A binder for this site on a RidA family protein from Actinomycetota faces a problem of mixed chemistry. Two helices and a neighbouring loop place arginines and acidic residues beside a few nonpolar side chains, and covering a charge is costly unless a partner replaces the water it loses.

Target sequence: MTGPAGDPGEVPPPVLRHASGGPWEDRFGYSRVVRSGPLAVTAGCTAVVDGMLRHPGDAAGQARVAFRTALAALAAVGITAERVVGSRMYVVDPADAEAVGDVHAEVFGDVRPAATMVVVAALLDPGMRVEVELTAWA

Starting antibody Fv: VH: QVQLVQSGAEVKKPGSSVKVSCKASGGSFTKSAIHWVRQAPGQGLEWIGRIFLQSGKTNYNQKFKGRATITADKSTSTAYMELSSLRSEDTAVYYCARNDILEEGVQDYWGQGTLVTVSS VL: QIQLTQSPSSLSASVGDRVTITCSASSSVNDIYWYQQKPGKAPKAWIYETSNLESGVPSRFSGSGSGTDYTLTISSLQPEDFATYYCQQDSSYSSTFGGGTKVEIK

This is the structural model for those sequences.
Amino acid sequence: MTGPAGDPGEVPPPVLRHASGGPWEDRFGYSRVVRSGPLAVTAGCTAVVDGMLRHPGDAAGQARVAFRTALAALAAVGITAERVVGSRMYVVDPADAEAVGDVHAEVFGDVRPAATMVVVAALLDPGMRVEVELTAWA
Amino acid sequence: QVQLVQSGAEVKKPGSSVKVSCKASGGSFTKSAIHWVRQAPGQGLEWIGRIFLQSGKTNYNQKFKGRATITADKSTSTAYMELSSLRSEDTAVYYCARNDILEEGVQDYWGQGTLVTVSS
Amino acid sequence: QIQLTQSPSSLSASVGDRVTITCSASSSVNDIYWYQQKPGKAPKAWIYETSNLESGVPSRFSGSGSGTDYTLTISSLQPEDFATYYCQQDSSYSSTFGGGTKVEIK
Repeated sequence: MTGPAGDPGEVPPPVLRHASGGPWEDRFGYSRVVRSGPLAVTAGCTAVVDGMLRHPGDAAGQARVAFRTALAALAAVGITAERVVGSRMYVVDPADAEAVGDVHAEVFGDVRPAATMVVVAALLDPGMRVEVELTAWA
Repeated sequence: QVQLVQSGAEVKKPGSSVKVSCKASGGSFTKSAIHWVRQAPGQGLEWIGRIFLQSGKTNYNQKFKGRATITADKSTSTAYMELSSLRSEDTAVYYCARNDILEEGVQDYWGQGTLVTVSS
Repeated sequence: QIQLTQSPSSLSASVGDRVTITCSASSSVNDIYWYQQKPGKAPKAWIYETSNLESGVPSRFSGSGSGTDYTLTISSLQPEDFATYYCQQDSSYSSTFGGGTKVEIK
């Protein structure tokens, strides 16, 4: 037998989970990011940092914080921005769409993930103007 | 290491234009914004405008709208600021400054400054 | 659009003194950034996002504030702190600098 005896072939890759330390992660049972093999998906990220909403009234500023948080989560599981294949942007005011889209271009203009932006009825904090999710393939 | 190197000092006549360059080396050019800031002799800092390098989007101080034009060339990692219809009160040191859009807070990468003197 | 008023415009203090510089905005801003400038040099970023010290900034410096009123404090002034300090607001649409505060050590 000449094959690698210690190589079990195509086993499921281990699942890596990274928590951001928020109190709701334990209570409601979710992670900031989950990676299984080459696939990673972030939870929704907003401009809330250490319990404080950053950049109230400023959708572009909120989007920069949200993407920074999502990219930091991907980095925690070994994935860099150029491996992002999908992005989703949830906005509450259609007047903010262009501002949020400009930030997306600043962050991903040479990566060009498949992107979705939709207007939603509300986000969980009335000051939140945008929430983002990223999907990556290592 | 990140460096911003600006073009040399200029002496201009009133009514003319000046274009100052700011060449970046080190770090990621496209994930940055370049600001232009001037300082007249003995005076404070005055923001002229900025360009977000990936998108090409610009913002201007309203005082300079119609006179200032900020551009960038990704292939040479160089930003430019052109100021037209020069007057003697435009005499100043002109700085470029680079901020990474994904890092927390402002990263302090400033050019050495370009003195522009407007005189008859 | 947003005006930033720094106070005082200049001050003279002794080594070891506590120094406070204020920056007041004409309308509410999200954050204030602080810069230190020494004569003949380009400005250096000093405090970002209101209260966070840039790398290499001594712990005797602090920033605070919210809404329209912000401060930079030096808890024990040192000779190397001679400089002019500028506040800045930076939004998605525009930016503004304060008029500066010159700190002289006596």

Structures and binding changes alike are computed, not measured in the lab. The prefixes H: and L: mark the binder's heavy and light chains, target residues have no prefix, and numbering is sequential along each chain. Each step is compared with the working design, the best so far, which is initially the starting Fv.

The binder bearing H:K57→L and L:D31→E is predicted to engage the target less tightly than the working design does. H:K57 packs against D102 and forms a salt bridge with it, while L:D31 pairs with R54. Leucine removes the first charge and glutamate lengthens the reach of the second. Either could matter, but the variant cannot be placed reliably on the target, so its contacts are unknown.

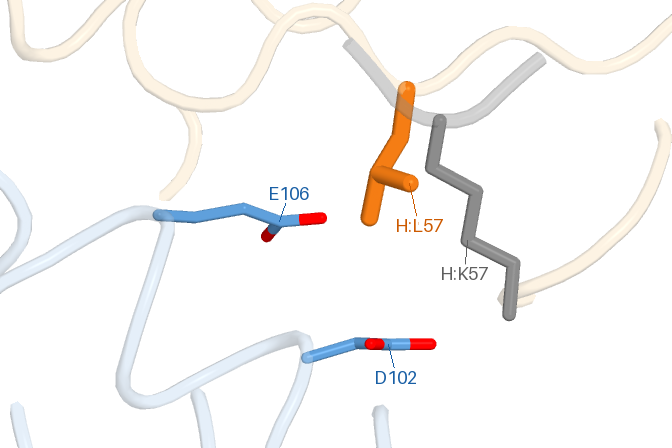
H:K57→L near D102 and E106, with the old side chain gray, the new one orange and target residues blue. These views use one predicted model apiece and draw its polar contacts as dashes; the description keeps to bonds found in a majority of the models.

Prediction places L:S92→R below the working design. This CDR-L3 serine hydrogen-bonds to D58 in the target loop. Arginine could in principle pair with that acid, but no dependable pose emerges, perhaps because it is too long for the space.

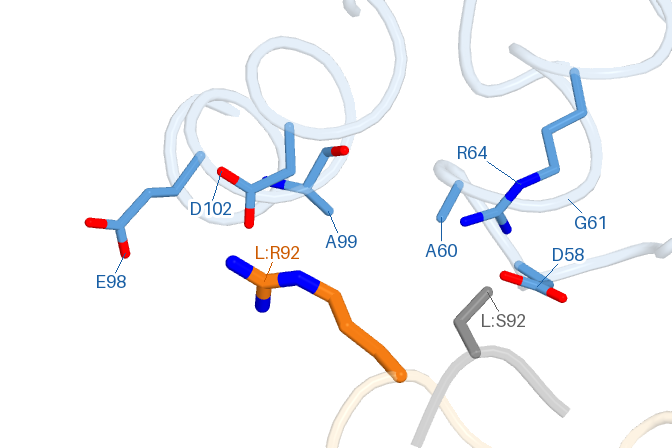
L:S92→R with target residues including D58, G61 and R64.

For H:N99→T with L:E49→Y, the computed verdict is inconsequential. Neither residue at H:99 makes steady contact. In CDR-L2, L:E49 gives up a salt bridge to R54, while the tyrosine lies against R54 and R68 and hydrogen-bonds to the latter, plausibly an even trade. Neither change is kept.

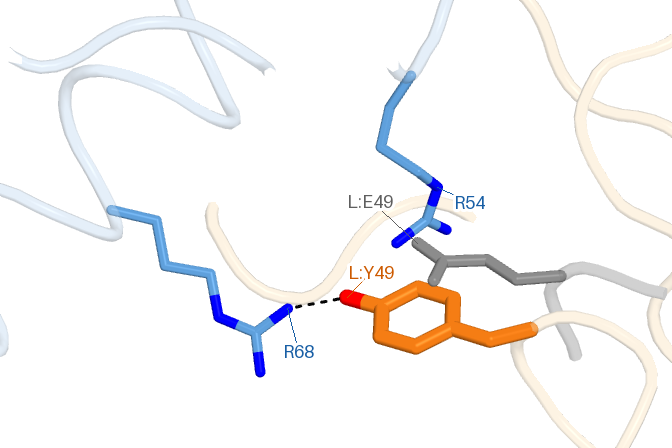
L:E49→Y beside R54 and R68.

As a result of H:L102→V and L:E49→Y, predicted affinity falls. H:L102 in CDR-H3 rests on V107 and L:E49 pairs with R54, but the variant's placement is uncertain. Since the tyrosine is tolerated in the previous step, suspicion falls on valine's shorter reach, though that change is not tested alone.

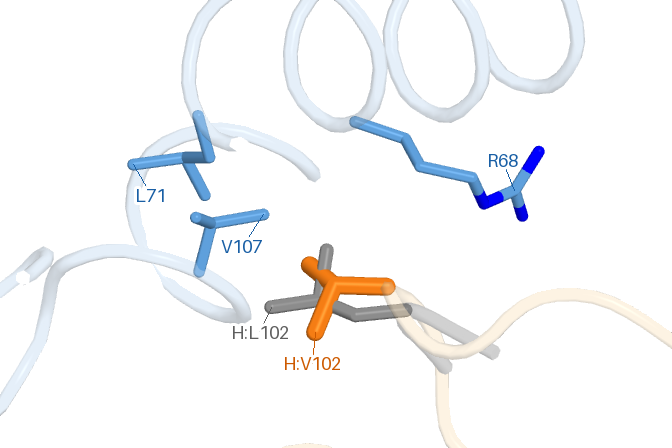
H:L102→V near R68, L71 and V107.

Where L:S92→G is made, modelled affinity slips. Glycine has no hydroxyl to offer D58 and makes the loop more flexible, and no clear binding arrangement results. Together with the arginine result, this suggests that the position suits a small polar side chain.

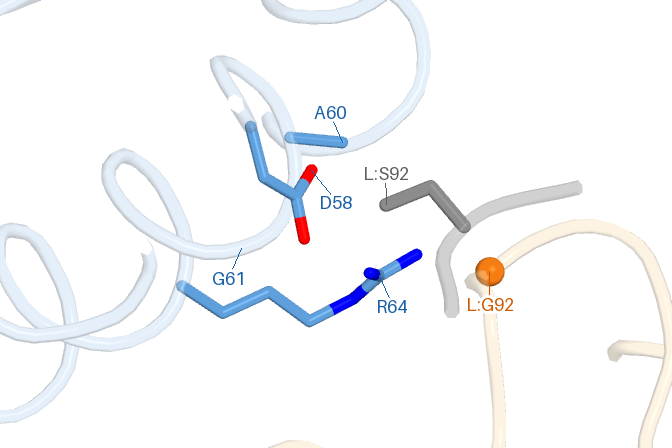
L:S92→G near D58, A60, G61 and R64.

The binder bearing H:F52→Y is predicted to engage the target more tightly than the working design does. In CDR-H2, both rings pack against R64 and E106. The gains appear elsewhere: L:N30 now lies against R54, and L:E49 forms a salt bridge with R68. The added hydroxyl probably suits the ring's charged surroundings and may adjust how the Fv sits. The change is carried forward.

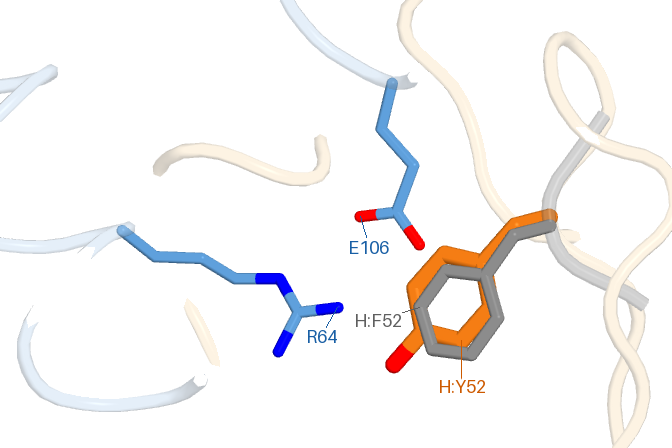
H:F52→Y beside R64 and E106.

Computation puts H:Y52→F with L:S92→N far below the working design. H:Y52 contacts R64 and E106, and L:S92 now bonds to both D58 and the G61 backbone. The variant has no trustworthy pose. Undoing the tyrosine presumably explains some of the loss, and the larger asparagine may fit serine's bonding geometry poorly.

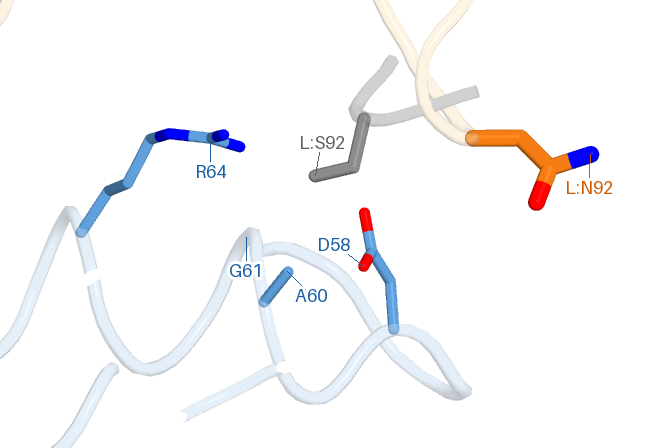
L:S92→N near D58, A60, G61 and R64.

For H:Q54→R with H:I101→D, the predicted effect is strongly detrimental. H:Q54 lies against E106 and G109, and H:I101 against E106 and V107. The new contacts cannot be assigned. Aspartate would bring a negative charge to an acid and a nonpolar side chain, a likely penalty, although the bulkier arginine may contribute.

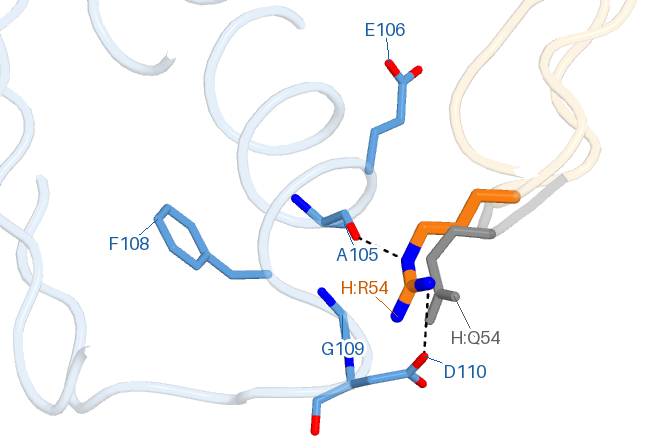
H:Q54→R with target residues including E106, G109 and D110.

As a result of H:K31→W and H:L102→Y, much predicted affinity is lost. H:K31 in CDR-H1, paired with D110 at the start, has no steady partner by now. H:L102 touches L71 and V107 and bonds to R68 through its backbone. Either large ring could crowd the interface, but the variant is too uncertainly placed to tell.

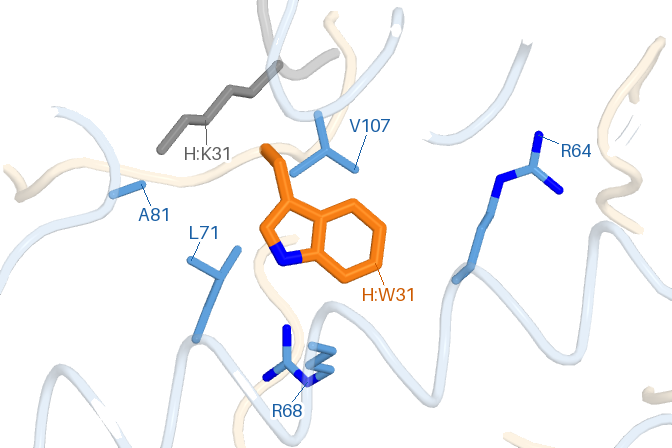
H:K31→W, shown with target residues including R68, L71 and V107.

Where H:E104→V is made, expected affinity is preserved. The CDR-H3 glutamate packs against H55 and hydrogen-bonds to it, whereas valine only grazes R68. The lost bond may be worth little more than the cost of stripping water from the carboxylate. The working design keeps glutamate.

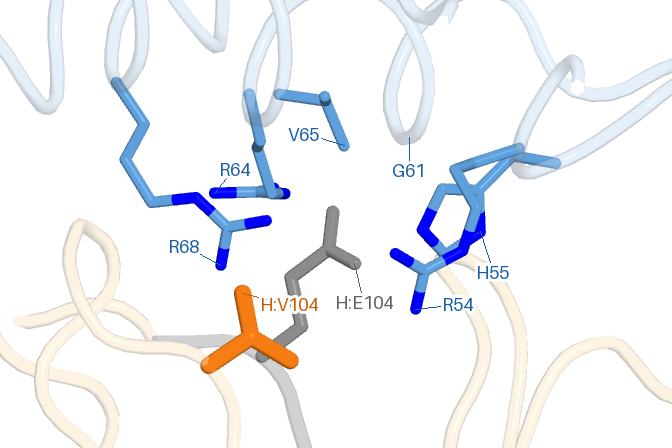
H:E104→V with target residues including H55 and R68.

The binder bearing H:E104→S and L:E49→Y is modelled as holding the target less tightly than the working design does. The changes remove the side chains that bond to H55 and R68, respectively, and leave no reliable pose. Each position has tolerated a substitution before, so the cause may be serine's small size, the loss of two acids near target arginines, or the newer pairing of L:E49 with R68.

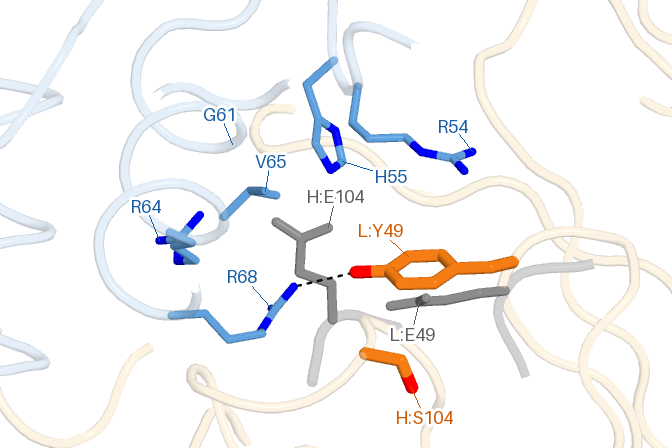
H:E104→S and L:E49→Y with target residues including R54, H55 and R68.

Prediction ranks H:Y52→L far below the working design. Tyrosine packs against R64 and E106, while the leucine variant finds no convincing placement. Both phenylalanine and tyrosine support this packing, which suggests that a flat aromatic face matters here more than hydrophobicity alone.

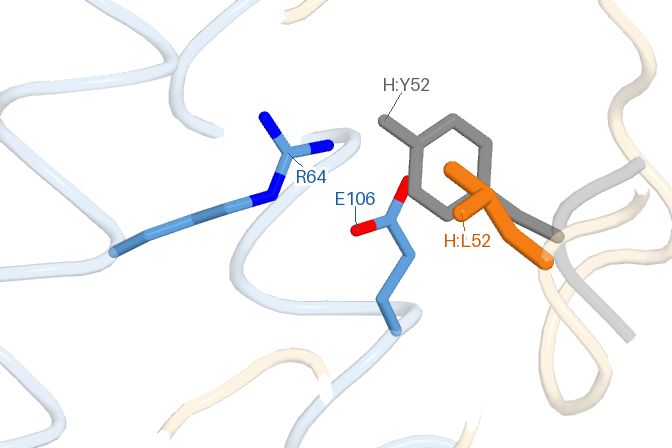
H:Y52→L beside R64 and E106.

For H:I101→L with L:D31→E, the computed verdict is strongly detrimental. The original residues supply packing against E106 and V107 and a salt bridge to R54, and what replaces those contacts is unresolved. Both changes conserve chemical character, so branching or length is the likely issue, though their effects cannot be separated.

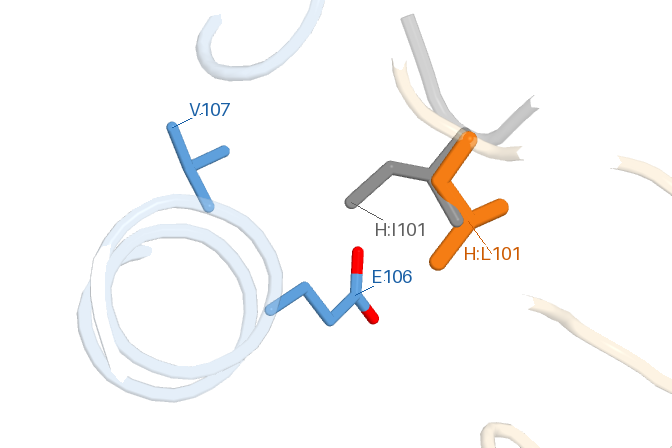
H:I101→L beside E106 and V107.

As a result of H:L53→P and L:S91→N, predicted affinity is gained. Position H:53 has no steady target contact before or after, and L:91 goes from none to brushing D58. Elsewhere, H:K57 regains packing against D102. Proline may stiffen CDR-H2 favorably, but the contacts do little to explain the gain or assign it. Both changes enter the working design.

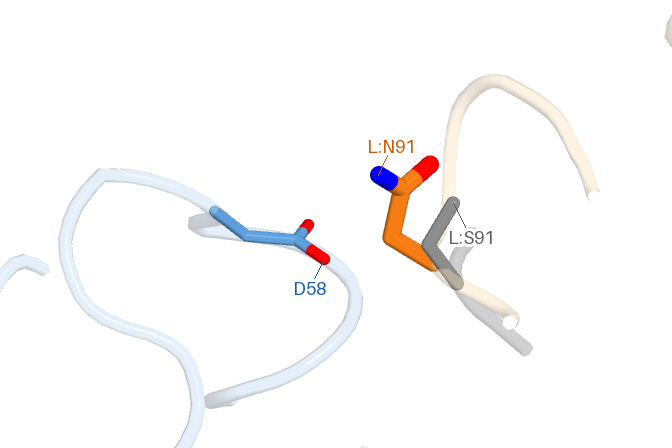
L:S91→N near D58.

Where H:L102→D and H:E103→Q are made, modelled affinity drops sharply. H:L102 bonds to R68 through its backbone, and H:E103 lightly touches the same arginine. The variant yields no credible pose. Moving the acid one position along may bring it too close to nonpolar L71 and V107, although the glutamine could also be responsible.

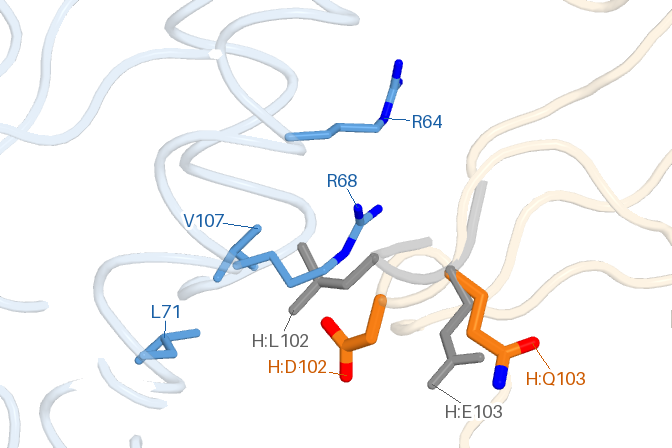
H:L102→D and H:E103→Q near R64, R68, L71 and V107.

The binder bearing H:S55→T and H:E104→V is predicted to engage the target more tightly than the working design does. Serine scarcely reaches E106, whereas threonine, with its extra methyl group, packs against A105 and E106. Valine stays against H55 but gives up glutamate's hydrogen bond there and its current salt bridge to R54. The H:I101 backbone also gains a bond to R64. Valine alone is neutral in an earlier design, which points toward threonine, although the background has since changed. Both are carried forward.

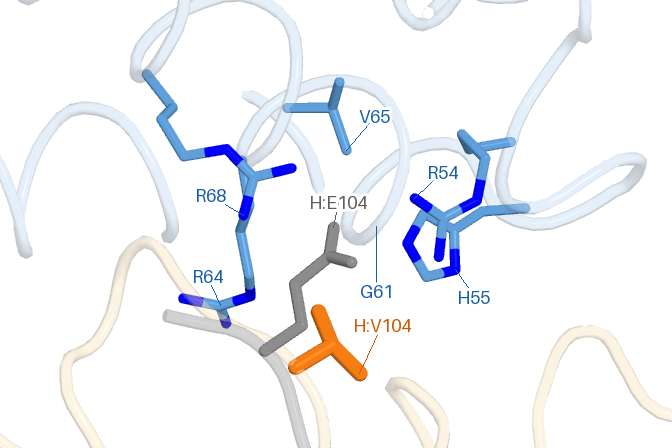
H:E104→V with target residues including R54, H55 and R64.

Computation places H:I101→V with H:E103→D level with the working design. Valine keeps the backbone bond to R64 and the contact with E106 but loses V107. Aspartate turns a glancing contact with R68 into a salt bridge, and H:L102 gains packing against R64 and F67. Gains and losses plausibly cancel, and neither change is kept.

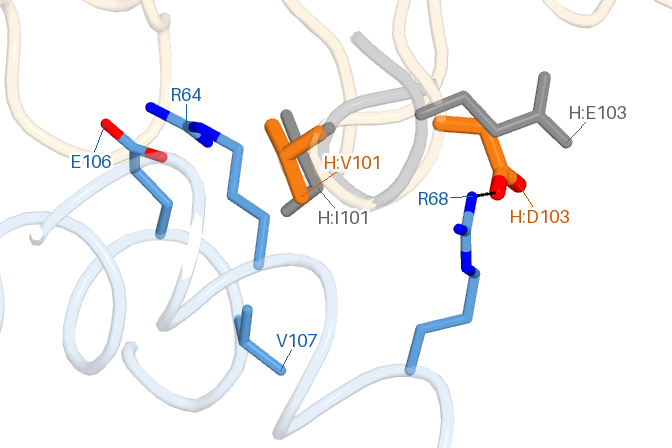
H:I101→V and H:E103→D near R64, R68, E106 and V107.

The best design in the series carries H:F52→Y, H:L53→P, H:S55→T, H:E104→V and L:S91→N. It ranks far above the start in predicted binding, and its interface is modelled with moderate confidence.

Final sequence: VH: QVQLVQSGAEVKKPGSSVKVSCKASGGSFTKSAIHWVRQAPGQGLEWIGRIYPQTGKTNYNQKFKGRATITADKSTSTAYMELSSLRSEDTAVYYCARNDILEVGVQDYWGQGTLVTVSS VL: QIQLTQSPSSLSASVGDRVTITCSASSSVNDIYWYQQKPGKAPKAWIYETSNLESGVPSRFSGSGSGTDYTLTISSLQPEDFATYYCQQDNSYSSTFGGGTKVEIK

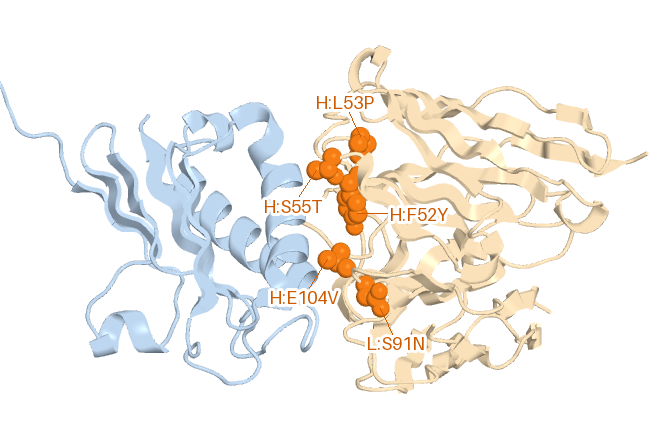
The final complex, with the target pale blue, the binder pale orange and side chains that differ from the start as orange spheres.

Against the helices, the predictions favor an aromatic ring at H:52, preferably tyrosine, which packs against R64 and E106 and in the final model hydrogen-bonds to R64. Around it, they favor threonine at H:55 against A105 and E106, glutamine at H:54 reaching D110, and a β-branched nonpolar residue at H:101. Leucine is preferred at H:102, and the backbones of H:101 and H:102 bond to R64 and R68.

The favored charge pairs are H:K57 with D102, L:D31 with R54, and L:E49 with R54 and R68. At the target loop, L:N30 and H:V104 lie against H55, while the small, polar L:S92 bonds to D58 and G61. H:P53 and L:N91 are favored as a pair despite little direct contact.

The clearest things to avoid are leucine at H:52 and arginine or glycine at L:92. Paired changes also argue, less directly, against acids at H:101 or H:102, resizing H:L102, lengthening L:D31 and removing the charge of H:K57.